The target is a bacterial VapC ribonuclease, a member of the toxin family of VapBC toxin-antitoxin systems. Its binding site is mostly helical, with prolines and other nonpolar side chains lying among arginines and glutamates.

Target sequence: MILRFLLDTNIVSAPVSIRPDPEIVRRIEQHAHECAIGAPVWHELVYGCRRLPRGRRRTALEAYLEEVVRASFPILAYDEAAAAWHGAERARLEELGAAAPYVDGQIAAIARTKGLTLVTANTKDFTRFSELDVEDWSRRRRR

Starting binder, a 64-residue minibinder: NDDEDYTVEVELADENGEIRLYVYGVRVDEKMKAKVIAAVLDGKPSDLNLSKFQQFVILFAILN

All structures and binding effects described here came from computational prediction, and none was measured in a lab.

In the starting model, the binder's helix made most of the contacts. Its F53, F56, V57 and F60 lay against a surface that included target P15, V16, V25, L61 and Y64, while binder S51 and Q54 hydrogen-bonded to target E29. Each step was made on the working design, meaning the best one up to that point.

Step 1, R20V, likely gave a better binder than the starting design. Neither arginine nor valine kept a contact with the target from this position on the second strand, although binder V8 now rested on target P22. Valine's branched side chain suits a strand, so the benefit may have come through the binder's own fold. R20V was carried forward.

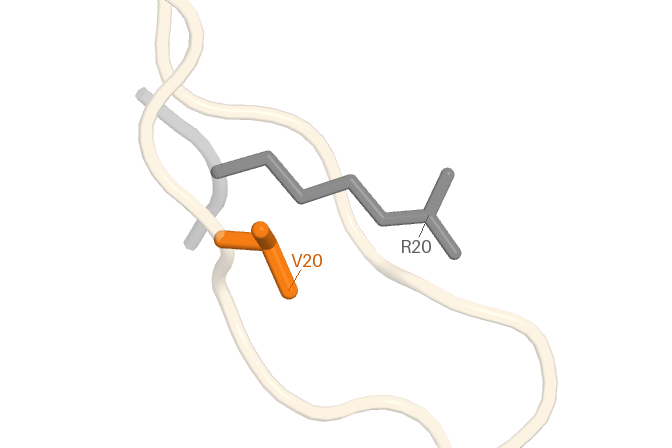
R20V is shown with the old side chain in gray and the new one in orange; target residues, blue in close-ups, are too distant to appear here. Only one of the repeated predictions is pictured each time, with dashes for its possible hydrogen bonds; the text counts only contacts that most of the models share.

In step 2, the binder carrying M32V was predicted to interact more weakly than the working design. This third-strand position had no consistent target contact with either side chain. Elsewhere, binder N64 lost a hydrogen bond to the backbone of target V16, which suggests an indirect effect. The methionine stayed.

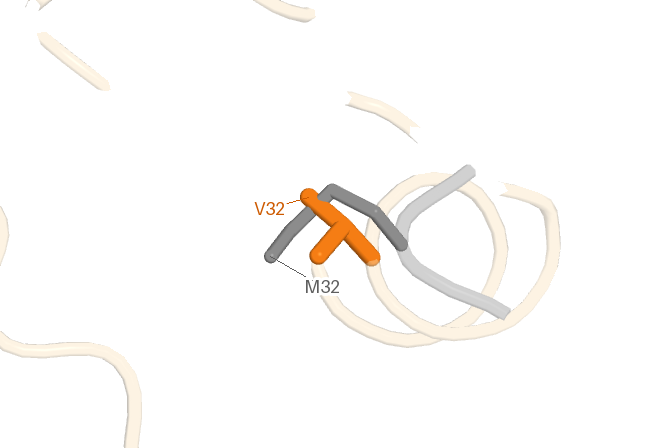
M32V is shown with no target residue near enough to draw.

Versus the working design, the A38S variant of step 3 was probably a far stronger binder. Residue 38, also on the third strand, made no lasting target contact before or after, but the binder shifted on the target. Binder Y6 gained a hydrogen bond to target R56, binder E11 formed a salt bridge with target R139, and binder A13 settled against target R26. In exchange, binder V8 left target P22, and binder L41 left target R56 and A60. The new placement plausibly accounted for the gain, though the contacts do not show how an added hydroxyl brought it about. A38S was kept.

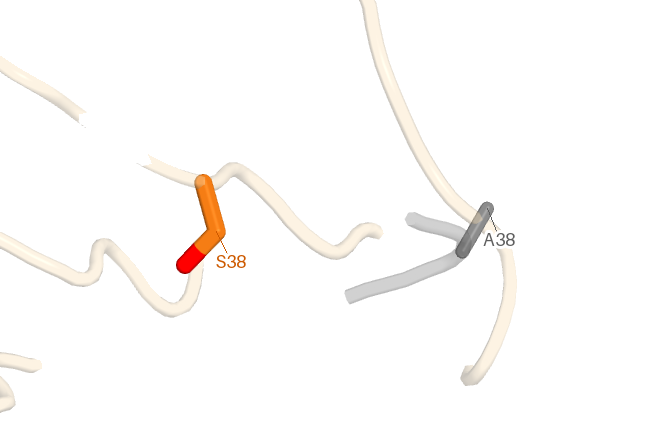
A38S is shown with the old binder laid onto the new pose and no target residue in range.

With F53T in step 4, the modelled interaction was about as strong as in the working design. From the binder's helix, the phenylalanine had reached target I28, E29, A32, V68 and F73, whereas the smaller threonine met P15 and E29. Binder F56 picked up target E67, while binder Y6 lost its hydrogen bond and S51 its packing on target E29. For all the surface it covered, the ring was apparently replaceable. With nothing gained, F53 remained.

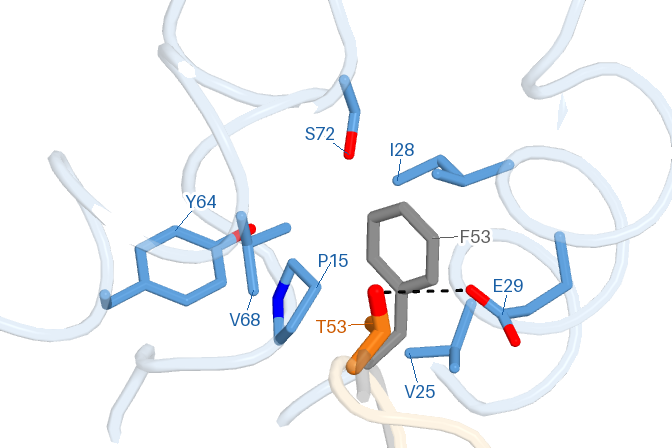
F53T is shown among target P15, V25, I28, E29, Y64, V68 and S72.

Relative to the working design, V57I in step 5 weakened the predicted association. Both side chains sat on target P15 and V25, so the extra carbon on the helix found no new partner. Binder L59 gained target A60, but binder S51 and Q54 stopped packing against target E29, and binder F53 drew away from target A32. The larger residue may have nudged this end of the helix out of place. It was not kept.

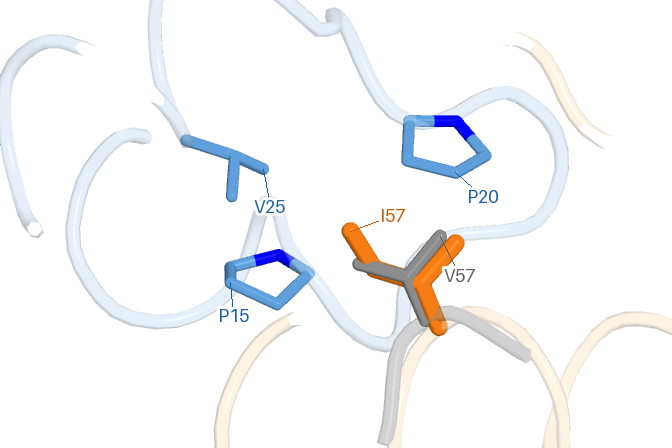
V57I is shown beside target P15, P20 and V25.

Step 6 was M32V/S46V, and the computed call was improved binding over the working design. In the pose adopted since step 3, binder residue 32 lay against target R56 and T59, and valine preserved those contacts. Loop residue 46 had no stable target contact in either form, and binder N64 gained a hydrogen bond to the backbone of target V16. M32V alone had been unfavorable in the earlier pose, so the difference could reflect its new surroundings, S46V, or both. The pair joined R20V and A38S in the working design.

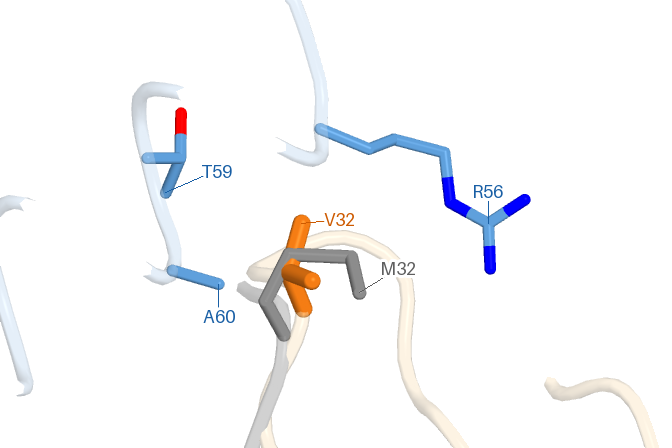
M32V is shown next to target R56, T59 and A60.

S51H, in step 7, likely made a poorer binder than the working design. The serine, in the loop leading into the helix, had both touched target E29 and hydrogen-bonded to it. Histidine still touched it but made no hydrogen bond. A short hydroxyl seems to have fitted that carboxylate better than a bulky ring could, and the serine was retained.

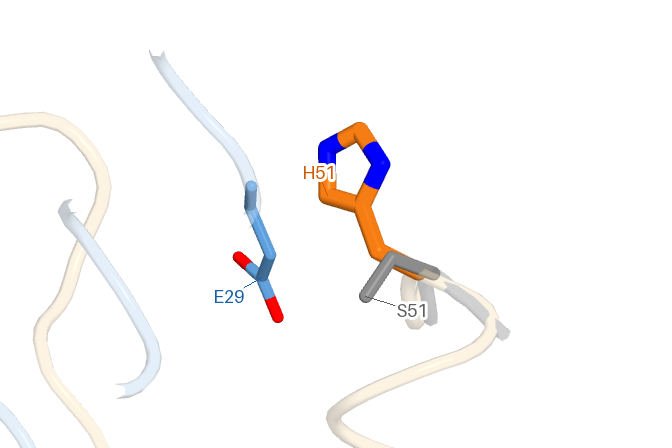
S51H is shown with target E29.

Carrying Q54K in step 8, the binder was expected to hold the target far more weakly than the working design did. The helix glutamine had hydrogen-bonded to target E29, and lysine replaced that bond with a salt bridge while staying in contact. Binder K52 also lost its hydrogen bond to target S72. Pairing opposite charges looks attractive, but stripping water from them is costly, and the longer side chain may have disturbed the local geometry. The substitution was dropped.

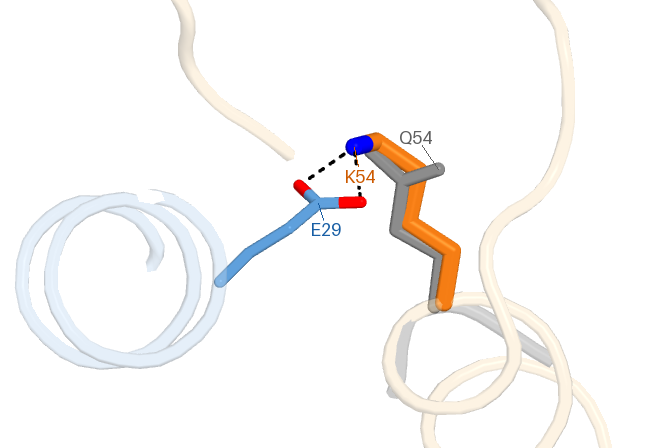
Q54K is shown alongside target E29.

Compared with the working design, the G17E variant of step 9 was probably much the weaker binder. The glycine, on the second strand, had only grazed target R26, and glutamate formed no lasting contact with that arginine or any other target residue. The hydrogen bonds from binder Y6 to target R56 and from binder Q54 to target E29 both disappeared. Glycine permits backbone shapes that other residues resist, so replacing it may have strained the fold. G17 stayed.

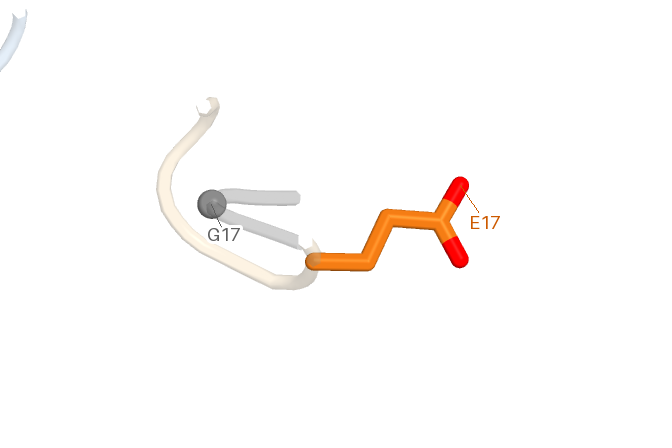
G17E is shown with the old binder superposed on the new pose and no target residue close enough to include.

In the E11Y variant of step 10, predicted binding was far weaker than in the working design. From the first strand, the glutamate had lain against target P22 and paired with target R139. With tyrosine, the binder could not be placed reliably, so there were no new contacts to interpret. Loss of the charge pair is a reasonable guess at the cause, as is the bulk of the ring. E11 was retained.

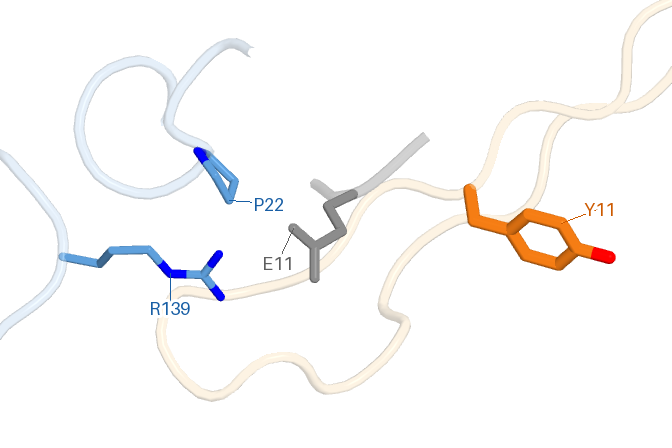
E11Y is shown with the variant laid onto the earlier design's pose, near target P22 and R139.

Step 11, V57I/F60Y, greatly weakened the modelled association relative to the working design. On the helix, isoleucine added target P20 to the valine's contacts. Tyrosine kept the phenylalanine's packing on target V16, A60 and L61 and added hydrogen bonds to the backbone of target R57 and L61. Binder L63 also reached target R57, but binder E11 left target P22, binder F53 left target A32, and binder Q54 lost its hydrogen bond to target E29. Accommodating both larger residues may have cost more than the new bonds returned, though this step alone could not divide the blame. Neither was kept.

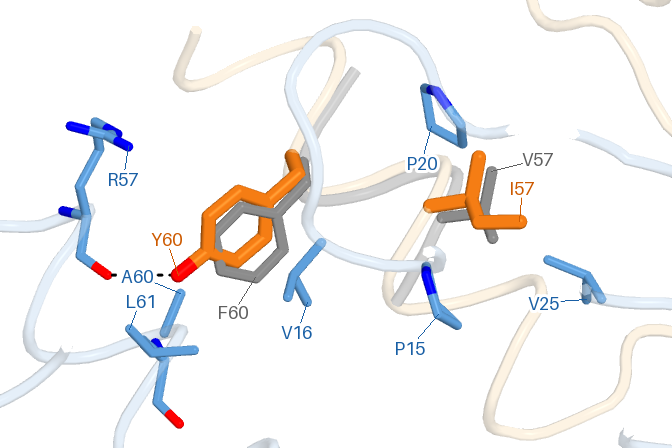
V57I/F60Y is shown among target P15, V16, P20, V25, R57, A60 and L61.

For F60I in step 12, the prediction was a large loss of binding against the working design. Where the ring had spanned target V16, A60 and L61, isoleucine reached only V16. Binder F56 also came to touch that valine, but binder N64 lost its hydrogen bonds to the backbone of target V16 and S17, along with its contact with target I18. The phenylalanine thus seems to have both filled a nonpolar patch and positioned the binder's C-terminus, and it stayed.

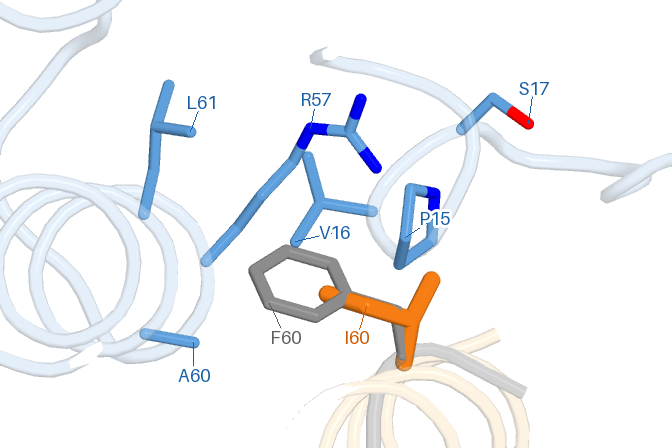
F60I is shown with target P15, V16, S17, R57, A60 and L61.

Y6D/L12Q, in step 13, likely produced a far poorer binder than the working design. Both positions are on the first strand. Aspartate did not take over the tyrosine's hydrogen bond to target R56, despite its complementary charge, and glutamine lost the leucine's faint contact with target P22. The binder moved, bringing its V8 onto target P22 and V25 and its L41 onto target R56, while its E11 and A13 lost their partners. This resembled a reversal of the shift in step 3, although neither substitution could be singled out as the cause. Both were discarded.

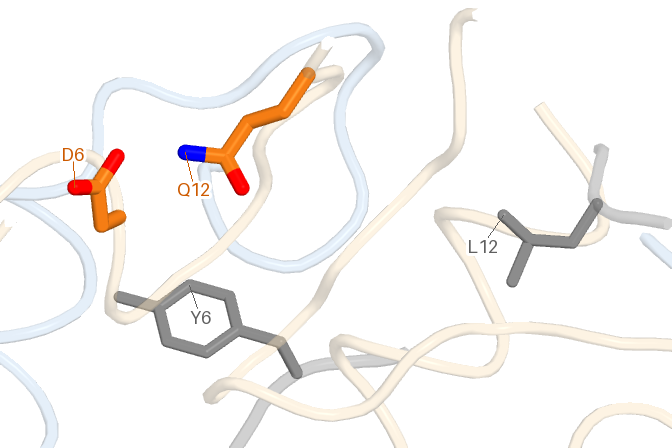
Y6D/L12Q is shown with the old binder laid onto the new pose and no target residue within drawing distance.

Step 14 put V57I alone into the working design, which now included M32V/S46V, and the computed interaction was again weaker. Isoleucine touched target P15 and V25 just as valine had. Binder E4 gained a salt bridge with target R56, but binder S51, K52 and F53 lost contacts with target E29, S72 and A32, respectively. As in step 5, the start of the helix seemed to pay for the extra bulk. The loss was smaller than in step 11, suggesting that F60Y had added harm of its own there. V57 remained.

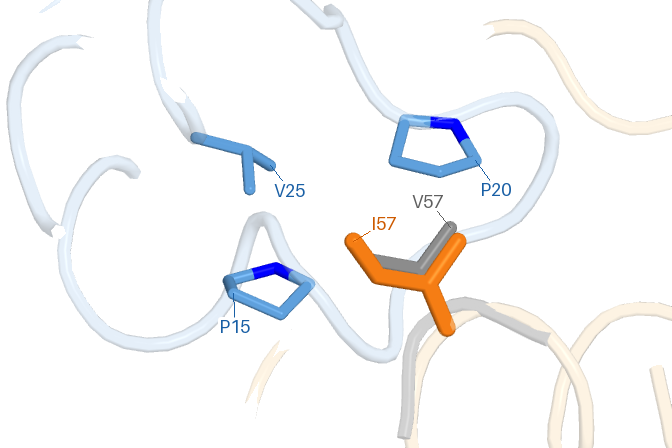
V57I is shown facing target P15, P20 and V25.

Versus the working design, the K52R/F60L variant of step 15 was probably a much weaker binder. The helix lysine had lain on target V68 and hydrogen-bonded to target S72, whereas arginine bonded to the backbone of target E67. Leucine touched target V16 and R57 but gave up A60 and L61, and binder N64 lost its bond to the backbone of target V16. The pattern echoed F60I, although K52R may also have contributed. Neither went forward.

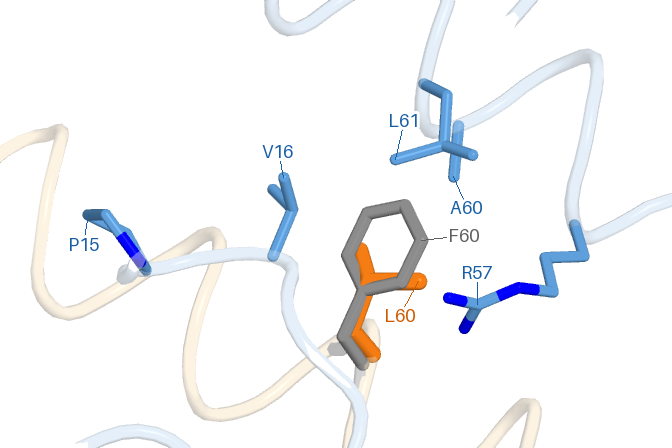
F60L is shown amid target P15, V16, R57, A60 and L61.

With V57F in step 16, the hold on the target was predicted to be weaker than in the working design. The ring reached target P20 and P22 as well as P15 and V25. Meanwhile, binder A13 replaced binder E11 against target P22, and binder K52 lost its hydrogen bond to target S72. Together with the isoleucine results, this suggested that valine already filled the available room, and it was left in place.

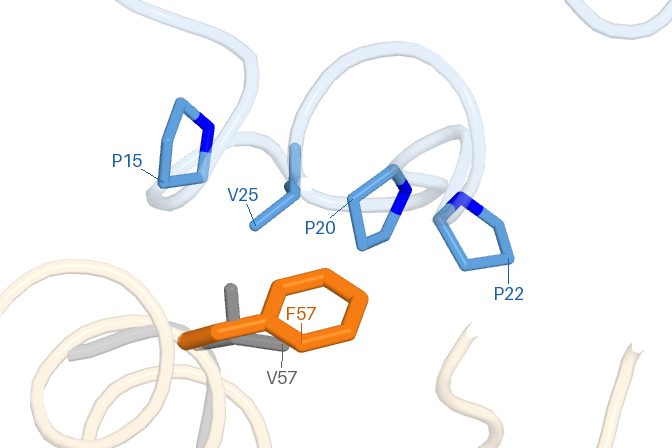
V57F is shown against target P15, P20, P22 and V25.

Relative to the working design, F56Y in step 17 left the expected association essentially unchanged. The ring on the helix still lay against target A63, Y64 and V68, and its new hydroxyl hydrogen-bonded to target E67. Such a bond may gain little when both partners could bond to water instead. The substitution was tolerated but not adopted.

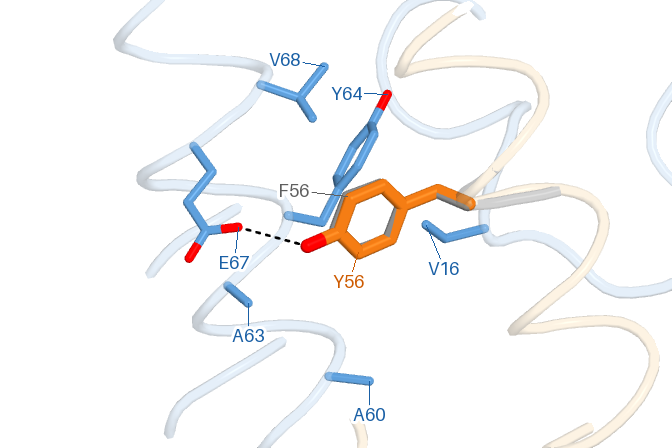
F56Y is shown with target V16, A60, A63, Y64, E67 and V68.

Step 18 was L63Q, and the computed call was much weaker binding than for the working design. Near the end of the helix, glutamine kept the leucine's contact with target R56 and added a hydrogen bond to the backbone of target R57. Binder E4 and K33 also engaged target R56, and binder F53 reached target P15. However, binder V32 came off target R56 and T59, and binder K33 lost its salt bridge to target E67. Leucine may have better suited the nonpolar stem of the arginine and supported the third strand's packing. L63 was kept.

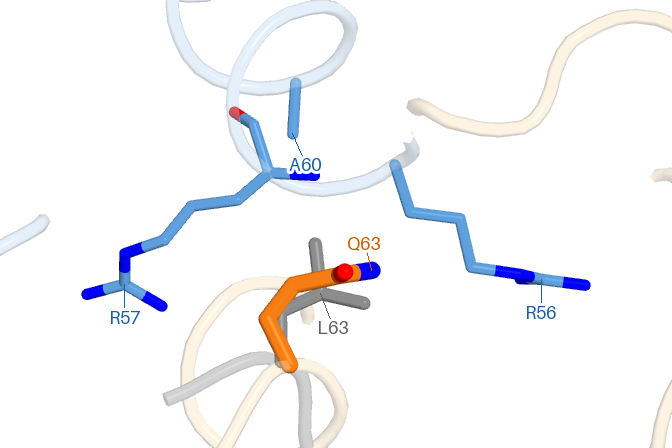
L63Q is shown near target R56, R57 and A60.

E4R, in step 19, likely left the binder on par with the working design. The first-strand glutamate had only brushed target R56, and arginine made no persistent contact. That a charge reversal mattered so little fits a position at the fringe of the interface. It was not adopted.

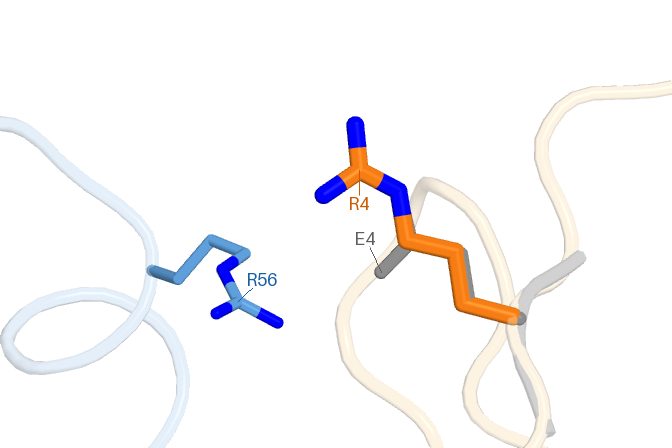
E4R is shown with target R56.

The best design overall was the one from step 6, carrying R20V/M32V/A38S/S46V. It was predicted to bind far better than the starting design, and its interface was modelled with confidence.

Final sequence: NDDEDYTVEVELADENGEIVLYVYGVRVDEKVKAKVISAVLDGKPVDLNLSKFQQFVILFAILN

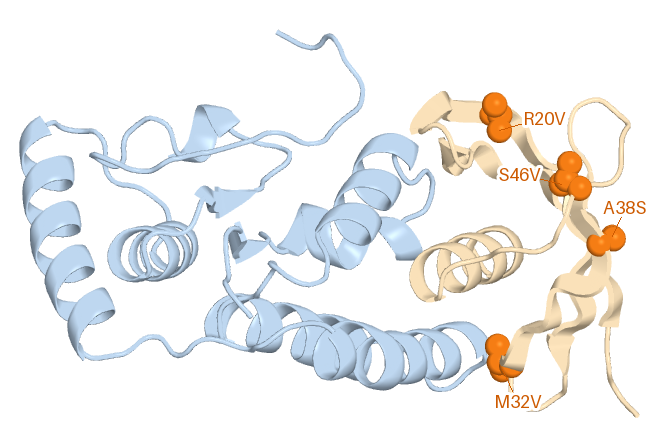
The whole final complex is shown with the target in pale blue, the binder in pale orange, and the side chains that differ from the start as orange spheres.

For this target, the predictions favored a binder helix with closely fitted nonpolar side chains: phenylalanine at 60 over target V16, A60 and L61, a small valine at 57 against target P15 and V25, and leucine at 63 beside target R56. Binder position 56 accepted either phenylalanine or tyrosine, and 53 tolerated threonine. Around that core, the favored designs had neutral hydrogen-bond donors, S51 and Q54, facing target E29, and a glutamate at 11 paired with target R139. They also kept binder K52 on target S72 and binder N64 on the backbone of target V16 and S17.

The predicted gains came from the binder's strands and a loop, mostly at positions without direct target contact, and the largest accompanied the shift that brought binder Y6, E11 and A13 onto target arginines. The predictions argued against enlarging binder residue 57, replacing F60 with an aliphatic residue or probably with tyrosine, putting glutamate in place of G17, and disturbing the first strand's contacts. They also gave no reason to trade a well-fitting side chain for an extra polar interaction, since Q54K and L63Q each made a new one and were still computed to bind far more weakly.